The target is a bacterial phenylacetic acid degradation-related protein.

Target sequence: MSVKQEKVLQALRRQVSEQPLAPKMGLDLIEVSPGRSKVTMQTGSWCLNILGGIHGTAIFALIDEAFQAACNAYGTVAVALNMTLTFHQAPQVGEVLTAAAQELHRGGRTATYLISVTDSENRLIATCQALAYRKKERLPFLPDDAA

Starting nanobody sequence: QVQLQESGGGLVQAGGSLRLSCAASERLSSFLLVGWFRQGPGKEREFAAAIVWVFGDTYYADSVKGRFTISRDNDKNTVYLQMNSLKPDDTAVYYCAALRSVPDSFPLTAGDFAYWGQGTQVTVSS

Co-folded model of the target and the binder:
Amino acid sequence: MSVKQEKVLQALRRQVSEQPLAPKMGLDLIEVSPGRSKVTMQTGSWCLNILGGIHGTAIFALIDEAFQAACNAYGTVAVALNMTLTFHQAPQVGEVLTAAAQELHRGGRTATYLISVTDSENRLIATCQALAYRKKERLPFLPDDAA
Amino acid sequence: QVQLQESGGGLVQAGGSLRLSCAASERLSSFLLVGWFRQGPGKEREFAAAIVWVFGDTYYADSVKGRFTISRDNDKNTVYLQMNSLKPDDTAVYYCAALRSVPDSFPLTAGDFAYWGQGTQVTVSS
Repeated sequence: MSVKQEKVLQALRRQVSEQPLAPKMGLDLIEVSPGRSKVTMQTGSWCLNILGGIHGTAIFALIDEAFQAACNAYGTVAVALNMTLTFHQAPQVGEVLTAAAQELHRGGRTATYLISVTDSENRLIATCQALAYRKKERLPFLPDDAA
Repeated sequence: QVQLQESGGGLVQAGGSLRLSCAASERLSSFLLVGWFRQGPGKEREFAAAIVWVFGDTYYADSVKGRFTISRDNDKNTVYLQMNSLKPDDTAVYYCAALRSVPDSFPLTAGDFAYWGQGTQVTVSS
């Protein structure tokens, strides 16, 4: 990994950790590299739905965080065009959930990603297929010597 | 305690076809990826084909593209490998394999998969 790429990843980690939603939802970026990421989320009473289970929007936020980190780790802006989410089973409240994202294919202006959400016993909680649109613009929060 | 069981192996002449099946003790929809690996005599276990269960996307090793087709039947809880235009080099033990989370790398390797069947022998005679 080049010095410039390391600076991109450092800036990205900082930006992700400082966004207001990350601490509120207990999102923690564990790993990130171009096209790959892992994010954890501590579940609890803050994210319950009306049935007492984990709210689907919390699971989506975890997925979206992993997707955003992975696709923007190249140092240029990438945005979501499509995200298709399947819920397989309900997680137990209080568990730490892990989203892992992996770029599967890189086209001309697009890239496809697969994201899985698993619990501490490696049960598959949710799966997401996502399509990123890749822009030429640098990430706005990069230092001048990162590009 | 996940059990994967392959069937459909056997002896076939070059140019022939064979269809492998893999059944599971639990719903295959509980896995992210389900696929097939093979191990020829004196070789390492190599990737052949995989399917993303819920979305149906398929991936193939270059050596089998256009000749092999992976497919799924959710109602029968089964994954299939249709092997056409078989060559002696396709002789191998074929393994069904499954994985619950995204692999650490792409392209897929045997080290990425956590659940394995016992294998079924395919022998292609000239």

Every structure and effect here is computed rather than measured, with outcomes resting on how a structure prediction model scores the interface.

## Mutant 1

Problem: Binder S101, in CDR3, grazes target S116, T118 and N122. What does S101->G do to the starting design?

Solution: Predicted affinity is lower, so the start remains the running best. G101 no longer reaches N122, and binder L32 loses contact with target S116. Glycine may loosen the loop.

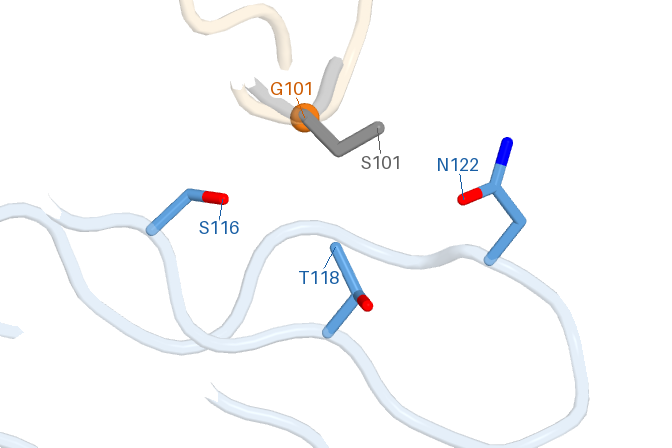
S101->G beside target S116, T118 and N122, with the old side chain gray, the new residue orange and the target blue. Throughout, dashed lines are the polar contacts of just the one model drawn; the discussion ignores those that don't recur across predictions.

## Mutant 2

Problem: Binder F55, in CDR2, lies against target T84, L114, T127, C128 and Q129. How does F55->V fare?

Solution: It is a large predicted loss, and F55 stays. The model cannot place this binder reliably. Valine is probably too small to cover the strand surface under the ring.

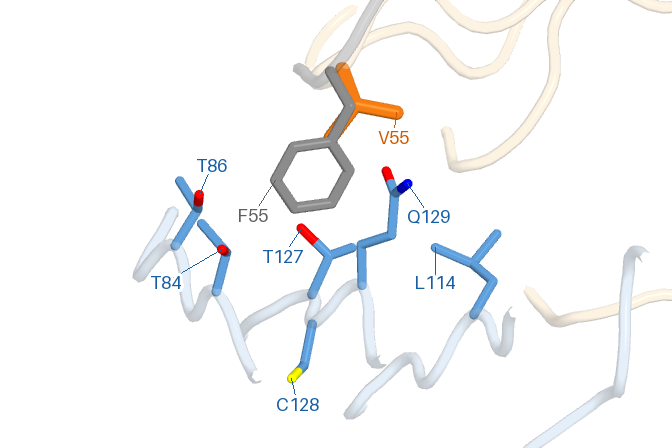
F55->V with target T84, T86, L114, T127, C128 and Q129.

## Mutant 3

Problem: Binder D57, in CDR2, hydrogen-bonds to target Q129. What follows from D57->S?

Solution: Computed binding goes up, and S57 enters the running best. The hydrogen bond persists, although binder F55 loses target L114 and binder P103 loses its backbone bond to target R36. The contacts do not explain the gain; perhaps a neutral hydroxyl sheds water more cheaply than a carboxylate.

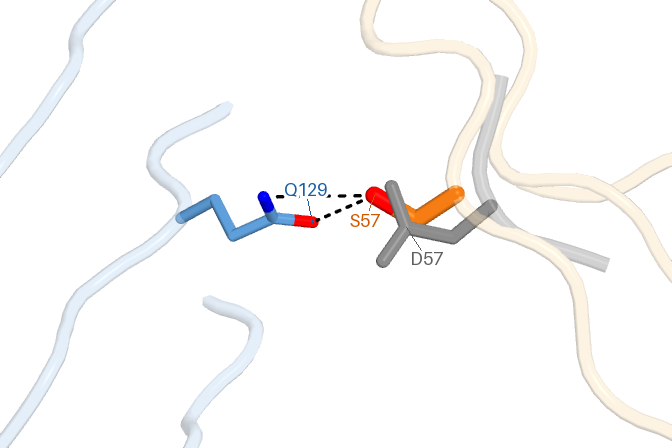
D57->S beside target Q129.

## Mutant 4

Problem: Binder P103, in CDR3, now only brushes target Q102. What is the effect of P103->H?

Solution: The mutant is far inferior by the score and is dropped. No dependable pose emerges. Proline's rigid ring may matter for shaping the loop.

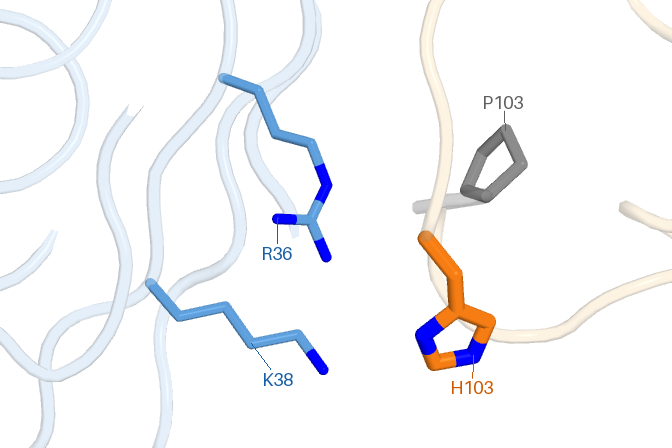
P103->H near target R36 and K38.

## Mutant 5

Problem: Binder D104, in CDR3, forms salt bridges with target R36 and K38, plus a backbone hydrogen bond to R36. What does D104->K do?

Solution: Predicted affinity is much lower, so D104 stays. Lysine rests against R36 and keeps the backbone bond, and binder P103 regains its own, but both salt bridges vanish. A positive charge likely suits this basic patch poorly.

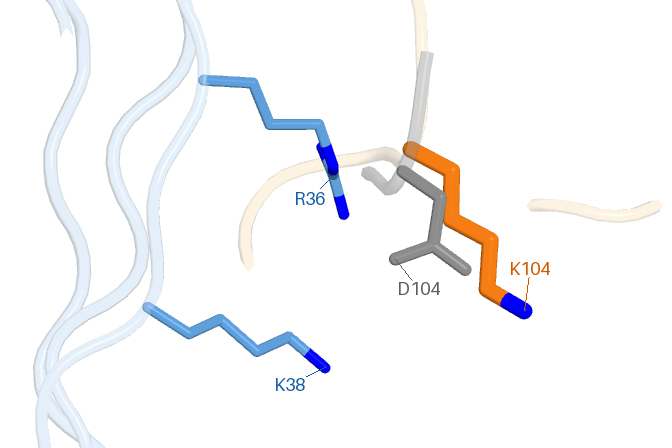
D104->K with target R36 and K38.

## Mutant 6

Problem: Binder Y59, in CDR2, contacts target L104. In CDR3, R100 leans on target N122, while S101 skims target S116, T118 and N122. How does Y59->L + R100->K + S101->K compare?

Solution: Computed binding goes down sharply, and nothing is kept. The pose is uncertain, and no single substitution can be blamed.

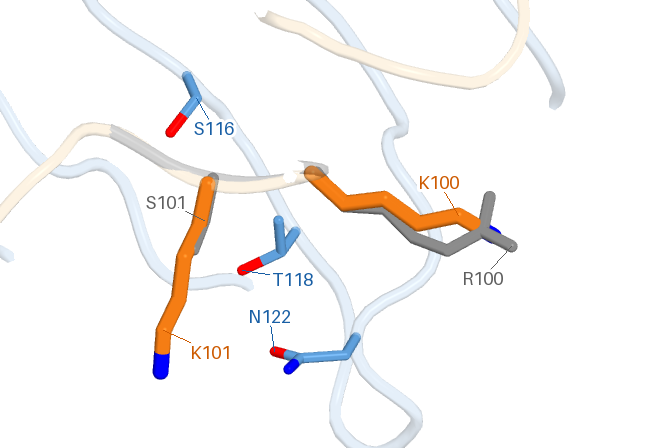
R100->K + S101->K near target S116, T118 and N122.

## Mutant 7

Problem: Binder V102, in CDR3, sits among target A100, Q102, L114, I115 and S116, with a backbone hydrogen bond to S116. What happens with V102->S?

Solution: A large predicted gain makes this the running best. Serine keeps the backbone bond and the A100 contact, and adds hydrogen bonds to the target backbone at A100, L114 and S116. Binder L33 and P103 settle against target L114 and Q102, respectively. The smaller side chain may let the loop seat better, possibly helped by the new bonds.

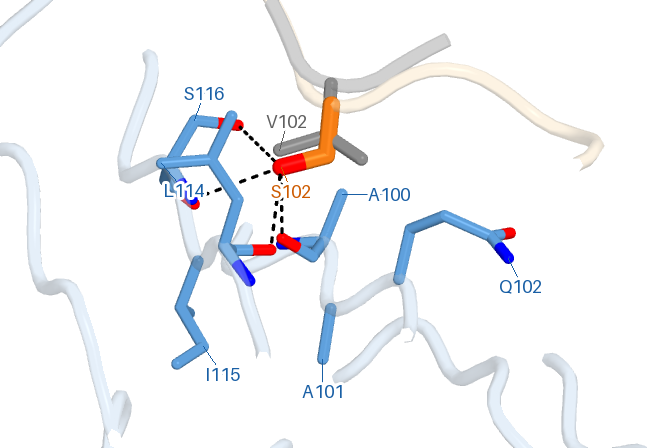
V102->S among target A100, A101, Q102, L114, I115 and S116.

## Mutant 8

Problem: In CDR1, binder S30 and F31 lightly touch target L124, while L32 rests on target L114, S116 and T127. What does S30->G + F31->V + L32->D do?

Solution: It is computed to be strongly unfavorable and is discarded. No reliable placement results. Putting a charge against hydrophobic L114 is a plausible cause, though L32->D is not tested alone.

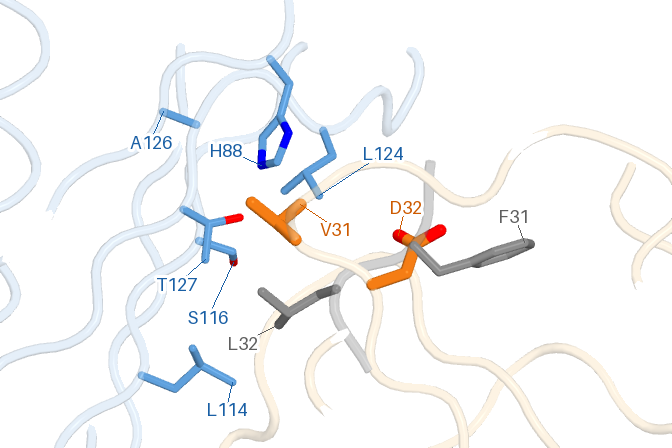
F31->V + L32->D laid onto the earlier pose, near target L114, S116, L124 and T127.

## Mutant 9

Problem: Binder V54, in CDR2, contacts target T86, H88 and T127. In CDR3, S102 bonds to the target backbone and A114 has no stable partner. How does V54->S + S102->A + A114->D fare?

Solution: Predicted affinity is about unchanged, and the running best stands. S54 hydrogen-bonds to H88 and still meets T127, while D114 grazes target N122. A102 loses serine's side-chain bonds but touches target A100 and A101 and keeps the backbone bond to S116. The hydroxyl at 102 may be dispensable, or opposing effects may cancel.

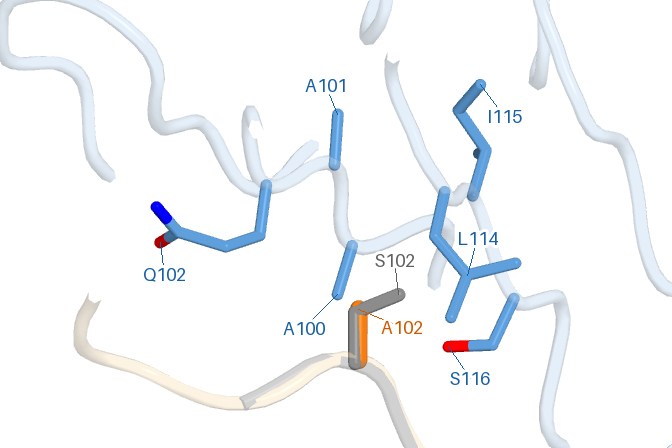
S102->A with target A100, A101, Q102, L114, I115 and S116.

## Mutant 10

Problem: Binder R100 lies against N122 in a target loop. What follows from R100->G?

Solution: This is a predicted loss, so arginine stays. Glycine gives up N122 and only skims target T118 and L124, while binder D104 loses its packing against target R36. Lost reach and added flexibility may both contribute.

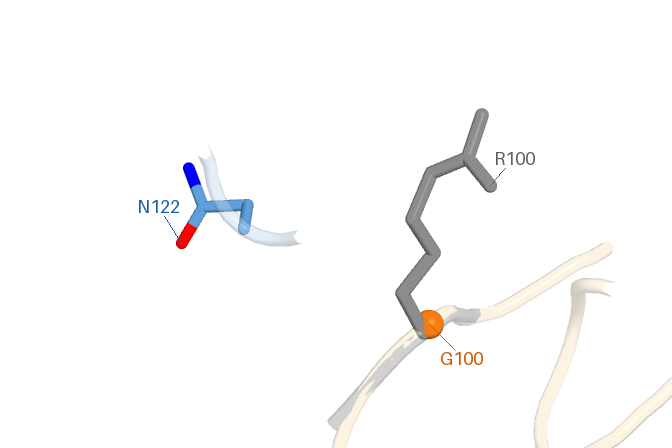
R100->G beside target N122.

## Mutant 11

Problem: Binder S105, in CDR3, makes marginal contact with target Q102. What does S105->T change?

Solution: Computed binding holds roughly level, and the substitution is not adopted here. Threonine touches Q102 just as lightly, so its extra methyl seems to add little.

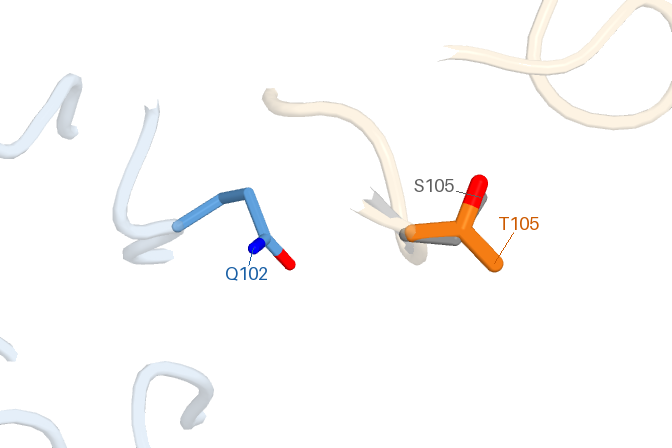
S105->T beside target Q102.

## Mutant 12

Problem: Binder Y59 rests against target L104. How does Y59->F compare?

Solution: It is inferior by the score, and tyrosine is retained. The ring still meets L104, so the contacts leave the loss unexplained. The hydroxyl may suit partly exposed surroundings.

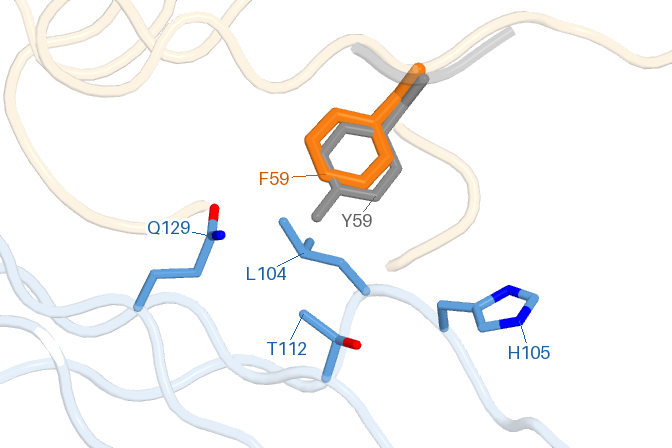
Y59->F near target L104, H105, T112 and Q129.

## Mutant 13

Problem: In CDR3, binder L99 has no lasting target contact, S102 bonds to the backbone of target A100, L114 and S116, and S105 brushes target Q102. What does L99->V + S102->A + S105->T do?

Solution: The combination is computed to be favorable, and all three enter the running best. V99 also lacks a steady partner, and T105 still brushes Q102. A102 keeps the A100 contact and its backbone bond to S116, suggesting that small size matters more than a hydroxyl. The contacts do not account for the gain, and no one substitution can take the credit.

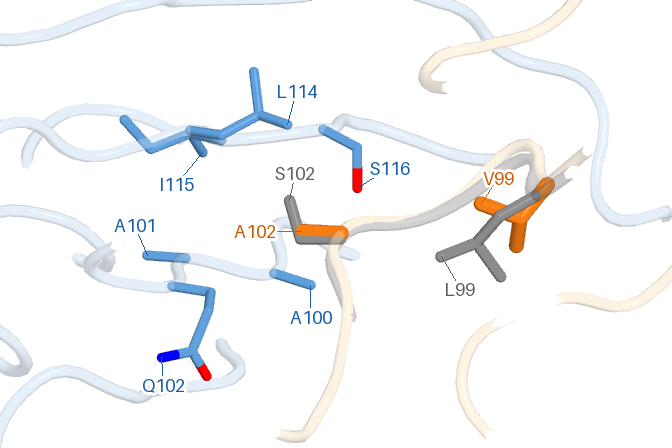
L99->V + S102->A with target A100, A101, Q102, L114, I115 and S116.

## Mutant 14

Problem: Binder Y59 still contacts target L104. What is the effect of Y59->D?

Solution: Computed binding goes down, so Y59 remains. Aspartate holds no steady contact, probably being too short and polar to pair with leucine.

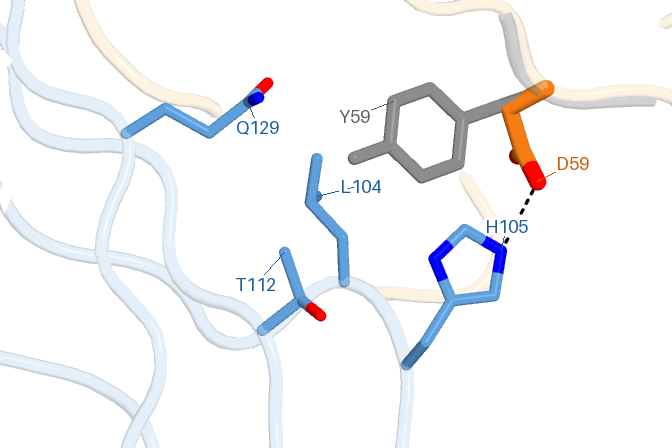
Y59->D near target L104, H105, T112 and Q129.

## Mutant 15

Problem: Binder S29, in CDR1, grazes target H88. In CDR2, V52 meets target L114, and F55 covers target T84, T127, C128 and Q129. How does S29->H + V52->S + F55->Q fare?

Solution: Predicted affinity is far lower, and the running best stands. The model finds no trustworthy pose. Making hydrophobic contact residues polar is the likely cause, consistent with F55->V showing that position's sensitivity, but the effects cannot be separated.

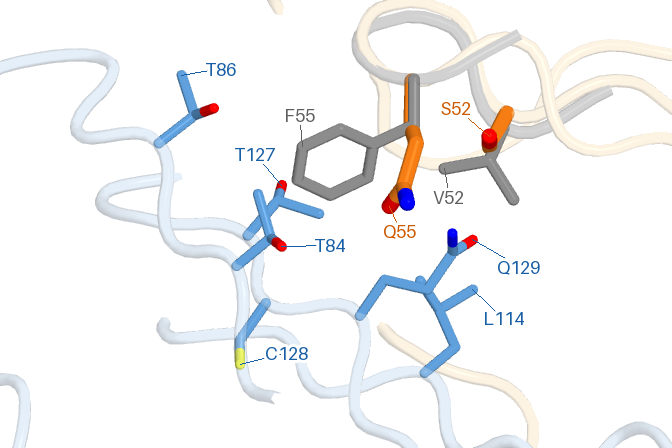
V52->S + F55->Q laid onto the earlier pose, near target T84, L114, T127, C128 and Q129.

## The final design

The overall best is mutant 13, which carries D57->S + L99->V + V102->A + S105->T and shows a large predicted gain over the start.

Final sequence: QVQLQESGGGLVQAGGSLRLSCAASERLSSFLLVGWFRQGPGKEREFAAAIVWVFGSTYYADSVKGRFTISRDNDKNTVYLQMNSLKPDDTAVYYCAAVRSAPDTFPLTAGDFAYWGQGTQVTVSS

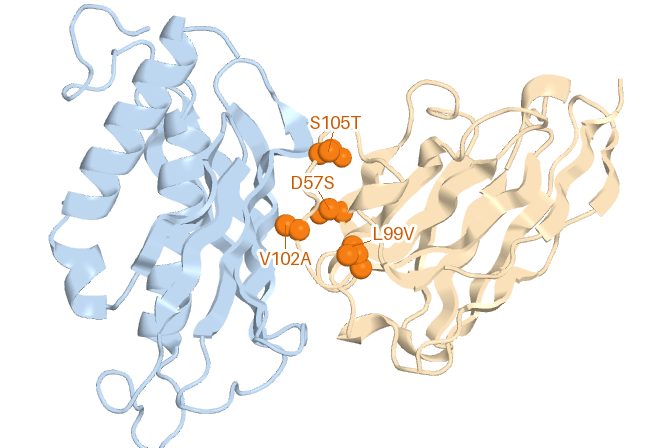
The final complex, with the target pale blue, the binder pale orange and side chains that differ from the start as orange spheres.

## What this target wants

The predictions favor hydrophobic cover on the target's strands: binder L32, L33 and V52 on target L114, binder V54 and aromatic F55 around target T127, and binder Y59 and F106 on target L104. Tyrosine is preferred to phenylalanine or aspartate at binder position 59, and serine to aspartate at 57.

In CDR3, they favor a small serine or alanine at 102 with its backbone bonded to target S116, acidic D104 facing target R36 and K38, and long R100 reaching target N122. They disfavor a positive charge at binder position 104, glycine at 100 or 101, histidine in place of P103, and shrinking F55. Polar replacements for L32 and V52 also look risky, though they appear only in combinations.